# Nanobody mutations against a Paracoccus onubensis CdiI protein

The target is the CdiI immunity protein domain-containing protein from Paracoccus onubensis.

Target sequence: MEGVLILSTDTKTVLSFWDANAYYPEDAFDYVRCLRESEVIILQKEIQALMQADDMTRIISRLTGFQFKSAENTRSFLKALKGHLFSAQPVPEIAEYL

Starting nanobody, numbered sequentially: EVQLQASGGGLVQAGGSLRLSCAASGSIYKILRMAWYRQSPGKERELVAKSGSSGNSVADSVKGRFTISNDAAKNTVDLQMNSLKPEDTAVYYCNAILVRRYGDSLVLGKVWGQGTQVTVSS

This is the structural model for those sequences.
């Protein structure tokens, strides 16, 4: 169980908008706006923790169904995702980060 | 639980019109988007039209012929299909991305309706 990052349901749900089998990234922000402020804070913290996790690439590849080549590529995707959700940046296209 | 009920399909001559309707029912906190997909034999299901937070849009192949509209009060989305062509023949499916509330938790649902056959004769 070493290095296991436990993610809230909301974080897994947000990532599921980039699922290879059900790809709806443009709707993720509207889901986030349904969350309470405390849940948004947790979401932000968990995305940041993911970017620092040793097994980030495995976790994100499993949750989205896409195969990332490296931690650097995966981290770049998560940075773009964070920018979209919290800093009004464009919706990231996951294929640009694989 | 949430259900999508699609209706309005049928047989029509080329150049004709049909209106499909999809109603969402059940325990719904908020609908994020509703959409119409279609699938012809031997082909993958394709997006035809969607209505959601970014507004309404239709696929390039049906632009100018199909219009999507919603009634948020009734949780319905309609697809008006004009100038129908034989290549529009397919099973049409409605789809919704929505949020349900379970106590203090929100749960995302990705729900599909039953297909409705549209057949356009030449």
């Amino acid at each position: 169980m070493e290095g296991v990052l436990i993610l809230s349901t909301d974080t897994k749900t947000v990532l599921s908008f980039w699922d290879a089998n059900a790809y709806y990234p443009e709707d993720a922000f509207d889901y986030v706006r349904c969350l309470r402020e405390s849940e948004v804070i947790i979401l932000q913290k968990e995305i940041q923790a993911l970017m620092q996790a040793d097994d980030m690439t495995r976790i994100i590849s499993r949750l989205t169904g896409f195969q990332f080549k490296s931690a650097e590529n995966t981290r770049s995707f998560l940075k773009a995702l964070k920018g979209h959700l919290f800093s009004a940046q464009p919706v990231p296209e996951i294929a640009e980060y694989l | 639980e949430v259900q999508l009920q699609a209706s309005g399909g049928g047989l029509v001559q080329a150049g004709g019109s049909l209106r499909l309707s999809c109603a969402a029912s059940g325990s719904i906190y908020k609908i994020l988007r509703m959409a119409w997909y279609r699938q012809s034999p031997g082909k993958e299901r394709e997006l035809v039209a969607k209505s959601g937070s970014s507004g309404n849009s239709v696929a390039d192949s049906v632009k100018g012929r199909f219009t999507i509209s919603n009634d948020a009060a009734k949780n319905t989305v309609d697809l008006q299909m004009n100038s129908l062509k034989p290549e529009d023949t397919a099973v049409y499916y409605c789809n919704a991305i929505l949020v349900r509330r379970y106590g203090d938790s929100l749960v995302l649902g990705k729900v599909w309706g039953q297909g409705t056959q549209v057949t356009v004769s030449s």

All structures and binding effects here are computational predictions, not experimental measurements.

## 1. L32F

L32F is predicted to make the nanobody bind far worse than the parent, the best design so far. Leu32 in CDR1 rests against the target's helical residues Phe17, Asp30 and Tyr31. With phenylalanine, no reliable complex emerges, perhaps because the ring is too bulky for this spot.

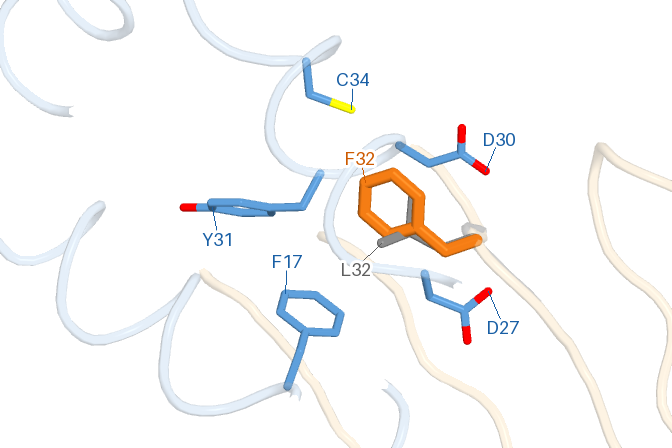
L32F overlaid on the parent's pose near target Phe17, Asp30 and Tyr31, with the old side chain gray, the new one orange and target residues blue. These views use one predicted model apiece and draw its polar contacts as dashes; the discussion ignores those that don't recur across predictions.

## 2. K30M + N95Y

With K30M + N95Y, the nanobody ends up with better predicted binding and becomes the parent. Met30 keeps the lysine's contact with target Cys34, offering an uncharged partner. At the base of CDR3, Tyr95 lies against target Tyr24, which asparagine only grazed.

Binder Arg33 and Ser54 gain contacts with the target's acidic Glu26 and Asp27, while binder Val99 and Lys110 lose their packing against target Tyr31 and Tyr24. Either mutation could account for the gain.

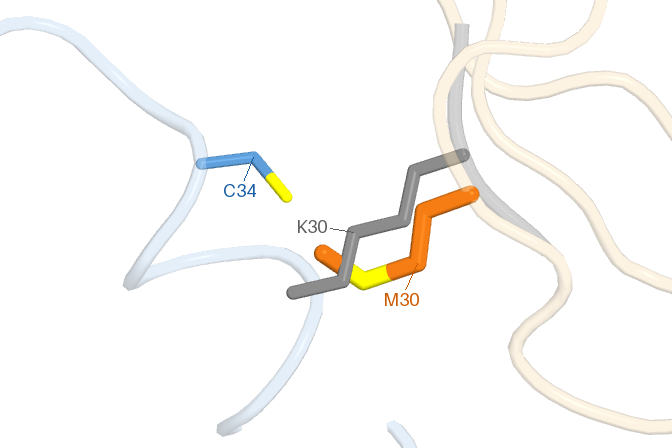
K30M beside target Cys34.

## 3. L32V + K110R

L32V + K110R is expected to weaken binding sharply. Val32 meets target Asp30 but loses leucine's contacts with target Phe17 and Tyr31. In CDR3, Arg110 lacks the lysine's hydrogen bond to target Ser16, and several other contacts disappear. Valine may be too short for the aromatic pair, though this candidate cannot separate the mutations.

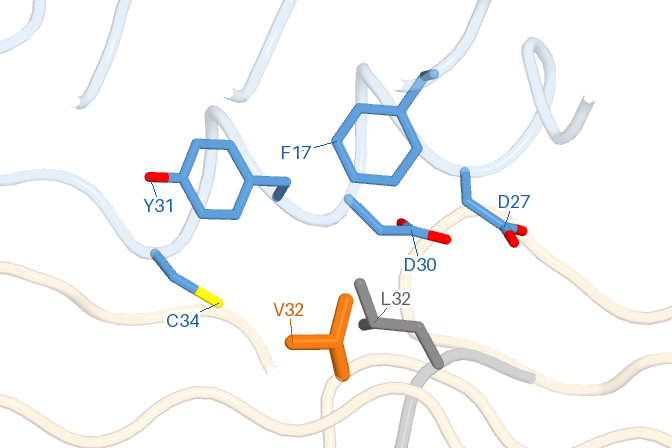
L32V near target Phe17, Asp30 and Tyr31.

## 4. M30K + G52R

All told, the M30K + G52R variant is predicted to bind about as well as the parent, which stays. Lys30 still touches target Cys34. In CDR2, Gly52 had no lasting contact, whereas Arg52 forms salt bridges with target Asp27 and Asp30 and hydrogen-bonds to the Glu26 backbone. Binder Ser54 loses its hold on that acidic patch and binder Ile97 leaves target Phe17, possibly offsetting the gain.

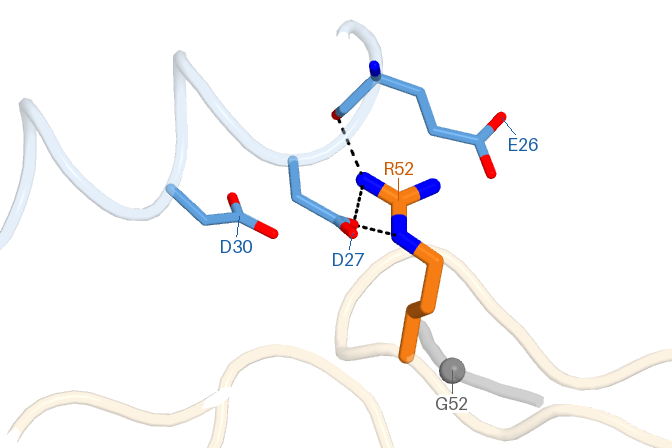
G52R beside target Glu26, Asp27 and Asp30.

## 5. I97V

From what the model says, I97V likely diminishes binding severely. Ile97 in CDR3 touches both Phe17 and Tyr24 of the target, and with valine the complex cannot be placed reliably. In this pose, isoleucine's extra carbon may be needed to span the two rings.

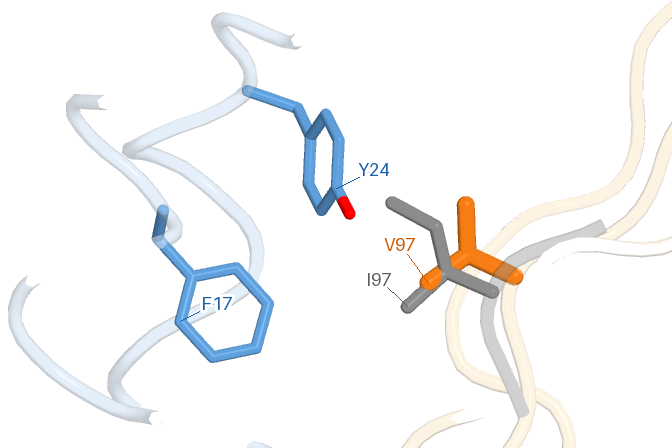
I97V near target Phe17 and Tyr24.

## 6. G52R + S105G + G109E

G52R + S105G + G109E makes predicted binding much worse. Neither glycine has a persistent target contact in the parent, and Ser105 in CDR3 only brushes target Arg36. The variant yields no dependable pose, and those sparse contacts do not explain why.

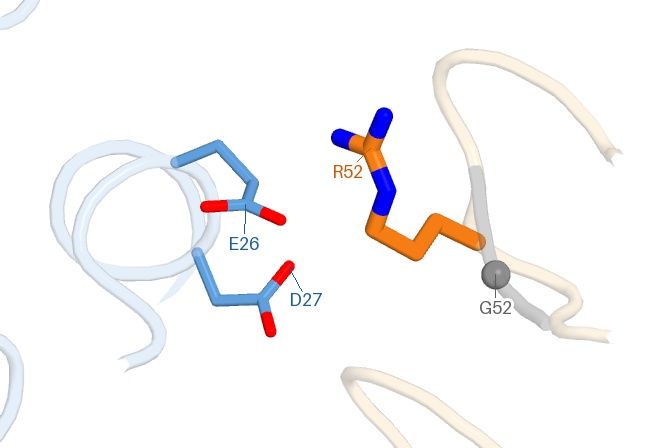
G52R near target Glu26 and Asp27.

## 7. K110R

With K110R alone, the nanobody is modelled as binding better, and it becomes the parent. Lys110 hydrogen-bonds to target Ser16; Arg110 keeps that bond and also reaches the serine's backbone, plausibly because its guanidinium offers more donors. This points to L32V as the problem in candidate 3.

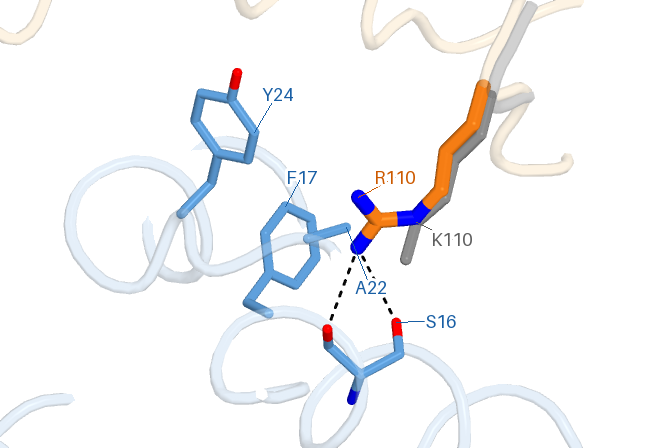
K110R near target Ser16, Phe17, Ala22 and Tyr24.

## 8. G52R + L108A

G52R + L108A is expected to weaken binding greatly. Leu108 in CDR3 covers target Thr13, Phe17 and Tyr31, a largely nonpolar helical surface that alanine is probably too small to fill. No credible pose remains. Since Arg52 was tolerated in candidate 4, Ala108 is the likelier cause.

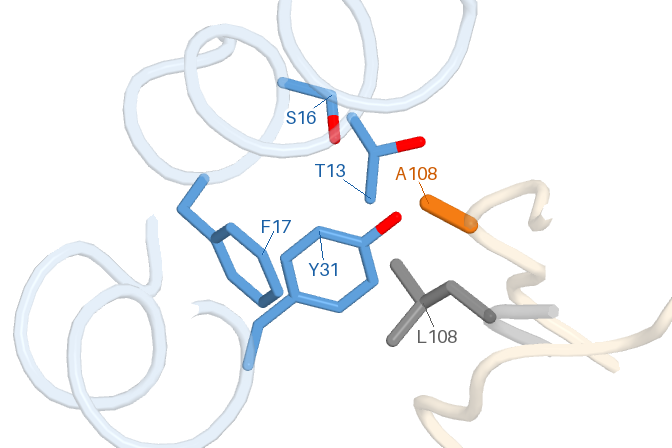
L108A near target Thr13, Phe17 and Tyr31.

## 9. G52R + I97V + L108A

Overall, the G52R + I97V + L108A variant has far weaker predicted binding. It shortens two side chains that touch target Phe17, and the model finds no convincing arrangement. Whatever Arg52 offers the acidic patch apparently cannot compensate.

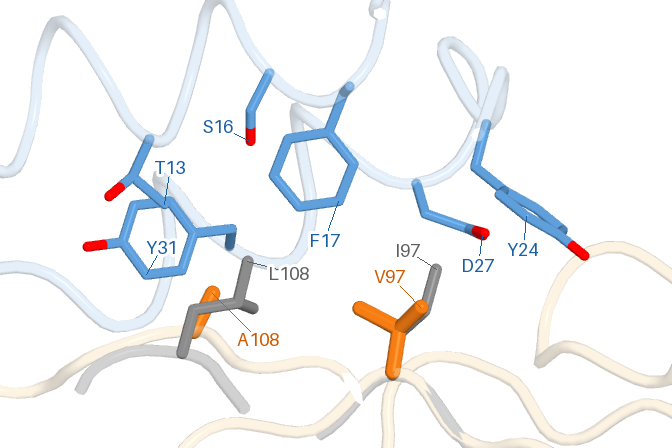
L108A and I97V overlaid on the parent's pose near target Thr13, Phe17, Tyr24 and Tyr31.

## 10. M30K + I97V + L108A

According to the model, M30K + I97V + L108A likely reduces binding drastically. The same two truncations now accompany a return to lysine beside target Cys34, and the pose is again unresolved. Lost hydrophobic packing is a plausible common cause.

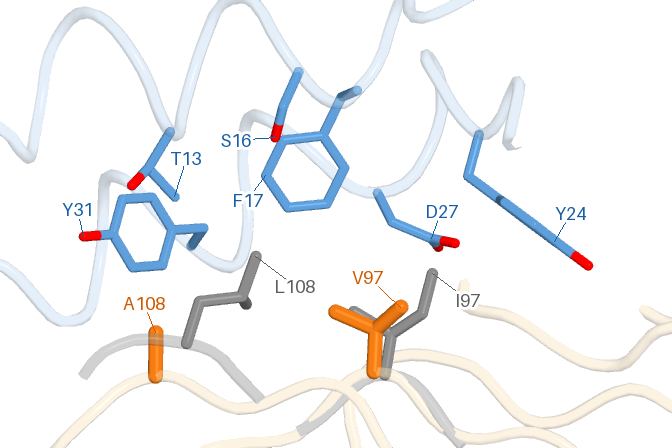
L108A and I97V superimposed on the parent's pose around target Phe17, Tyr24 and Tyr31.

## 11. R33I + L108Y + R110W

R33I + L108Y + R110W makes the nanobody bind far worse in the prediction, with no trustworthy pose. Ile33 in CDR1 cannot form arginine's salt bridges with target Glu26 and Asp27. Tyr108 brings a bulky ring to leucine's site, and Trp110 replaces the hydrogen-bond partner of target Ser16. Any of these could be responsible.

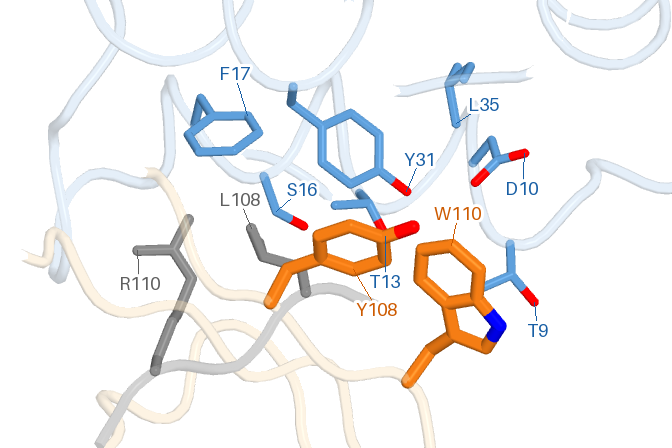
L108Y and R110W near target Thr13, Ser16, Phe17 and Tyr31.

## 12. I97V

As for I97V on the Arg110 parent, predicted binding ends up much worse. A pose forms this time, but Val97 loses isoleucine's contacts with target Phe17 and Tyr24, and binder Ser54 loses its hydrogen bond to target Asp27. Binder Asp104 and Leu106 gain contacts with target Arg36 and Leu35, while binder Arg101 comes close to the like-charged Arg36. Valine again seems too short for the parent's pose.

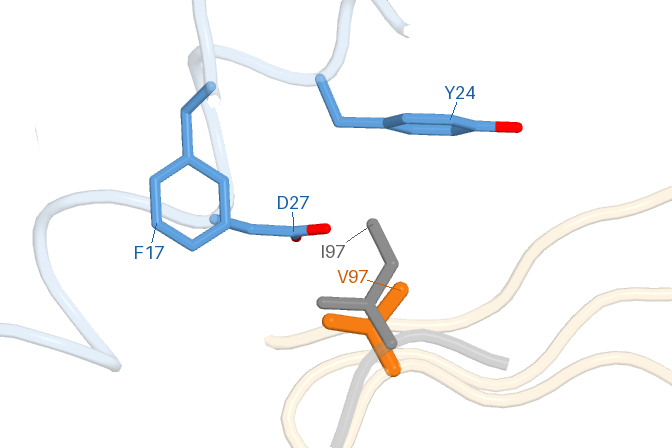
I97V near target Phe17, Tyr24 and Asp27.

## 13. G52R + I97V + S105G

G52R + I97V + S105G is expected to improve binding, and this candidate becomes the parent. Arg52 adds salt bridges with target Asp27 and Asp30 and a hydrogen bond to the Glu26 backbone. Val97 gives up the aromatic contacts and only skims target Asp27, while Gly105 lightly touches target Glu39.

The pose shifts. Binder Lys50 replaces binder Tyr37 in hydrogen-bonding to target Tyr24, binder Val99 meets target Tyr31, and binder Arg101 bonds to the backbone of target Cys34. Binder Arg33 loses its salt bridge with target Glu26. The new arrangement may make Ile97's reach unnecessary, but no single mutation can be credited.

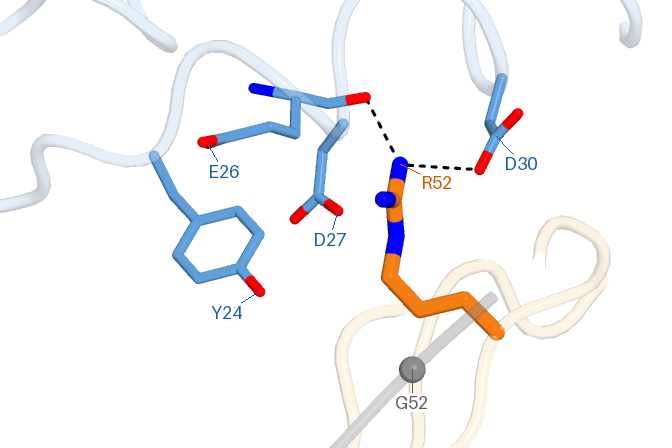
G52R near target Tyr24, Glu26, Asp27 and Asp30.

## 14. Y95N + G109E + R110K

Taken together, Y95N + G109E + R110K gives far weaker predicted binding and no reliable complex. In this parent, Tyr95 and Gly109 have no consistent target contacts, and Arg110 only brushes target Ser16, Phe17 and Ala22. Contacts do not account for so large a loss.

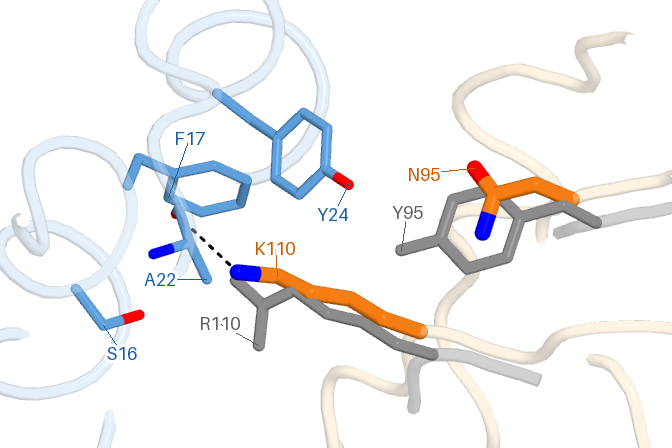
R110K and Y95N near target Ser16, Phe17, Ala22 and Tyr24.

## 15. R110K

The model suggests that R110K alone diminishes binding. Of arginine's light contacts with target Ser16, Phe17 and Ala22, lysine keeps only the last. As in candidate 7, the broader guanidinium seems to suit this edge of the site better.

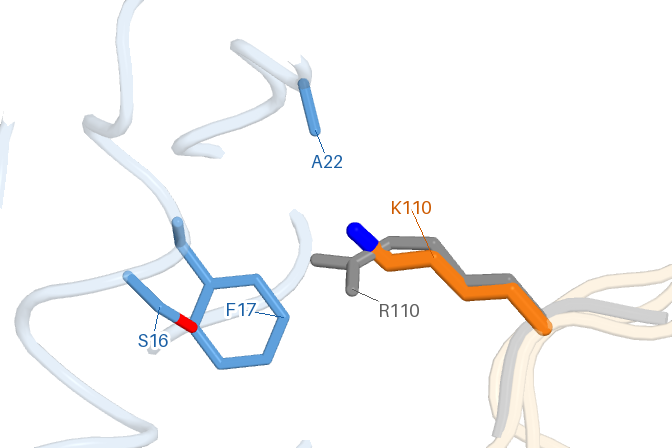
R110K near target Ser16, Phe17 and Ala22.

## 16. G109E

G109E makes computed binding far worse. Neither residue has a lasting target contact, so the interface offers no direct explanation. Glycine may permit a CDR3 conformation that glutamate disfavors, or the negative charge may suit this acidic target poorly. The mutation could also explain candidates 6 and 14.

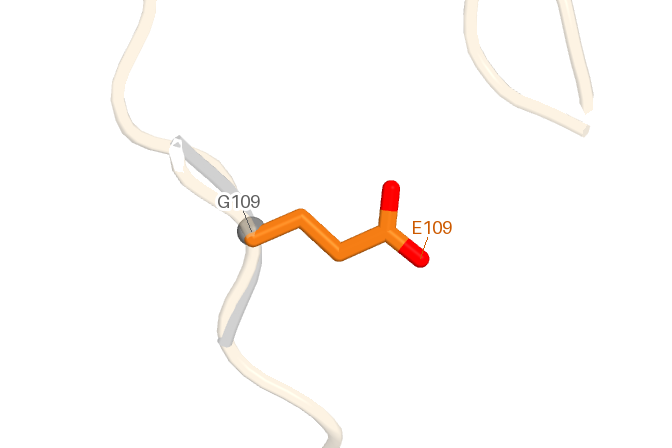
G109E, with no target residue close enough to be drawn.

## 17. K50S

With K50S, the nanobody ends up with about the same predicted binding, and the parent stays. Ser50 in CDR2 only grazes target Tyr24, losing the lysine's hydrogen bond. Binder Arg52 settles against target Asp27, while binder Tyr29 leaves target Cys34. The lysine's bond appears dispensable.

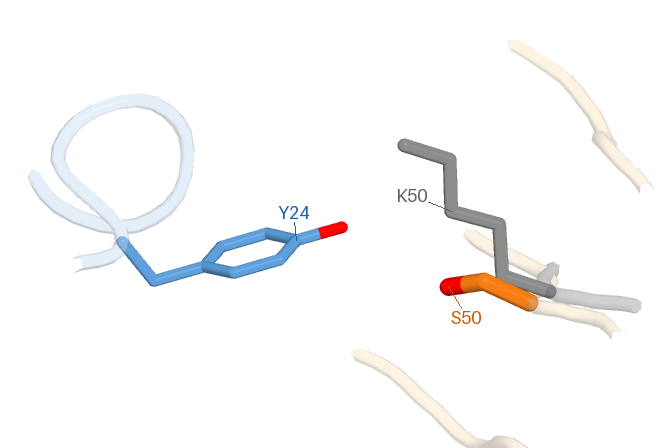
K50S beside target Tyr24.

## 18. R33S

R33S is expected to weaken binding substantially. Arg33 lies against target Tyr24 and forms a salt bridge with target Asp27, whereas serine scarcely reaches the aspartate. Binder Lys50 and Arg101 also lose hydrogen bonds. Binder Tyr95 and Leu108 gain contacts with target Tyr24 and Tyr31, but these apparently cannot replace the arginine's length and charge.

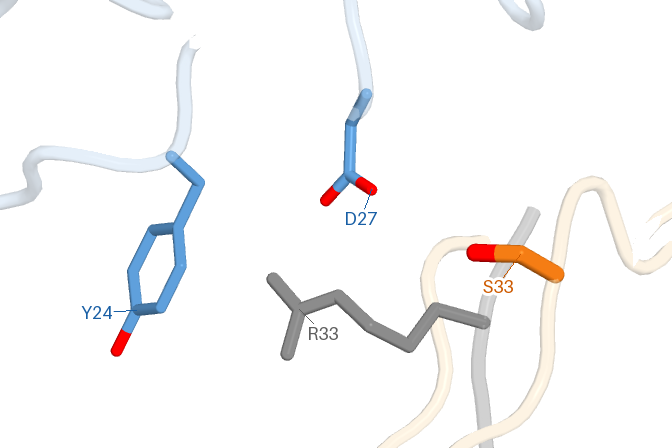
R33S near target Tyr24 and Asp27.

## The final design and what the target favors

Candidate 13 is the best overall. It carries K30M + G52R + N95Y + I97V + S105G + K110R, has a confidently modelled interface, and is predicted to bind far better than the starting nanobody.

Final sequence: EVQLQASGGGLVQAGGSLRLSCAASGSIYMILRMAWYRQSPGKERELVAKSRSSGNSVADSVKGRFTISNDAAKNTVDLQMNSLKPEDTAVYYCYAVLVRRYGDGLVLGRVWGQGTQVTVSS

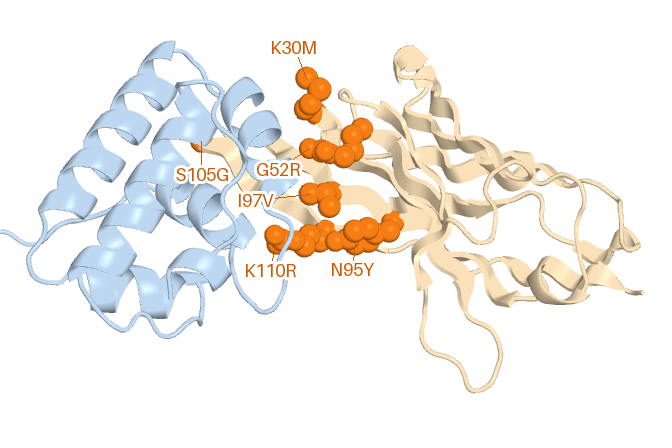
The final complex, with the target pale blue, the binder pale orange and side chains that differ from the start as orange spheres.

The predictions favor positive charge facing the target's Glu26, Asp27 and Asp30, supplied by binder Arg33 and Arg52. Arg33 has the clearer support, since Arg52 helps only in one combination. At binder position 110, near target Ser16, arginine is preferred to lysine in both single swaps.

They also favor medium-sized aliphatic side chains over target Thr13, Phe17, Tyr31, Cys34 and Leu35, provided by binder Leu32, Val99, Leu106 and Leu108. Binder Tyr29 and Met30 flank target Cys34. Binder Arg101 bonds to that residue's backbone and pairs with target Glu39, despite lying near target Arg36.

Predicted binding suffers in every candidate that replaces binder Leu32 or Leu108, whether with a larger or smaller residue, although only L32F is tested alone. The predictions also argue against removing Arg33, placing glutamate at binder position 109, or introducing Val97 without Arg52 and Gly105. Binder position 50 tolerates serine.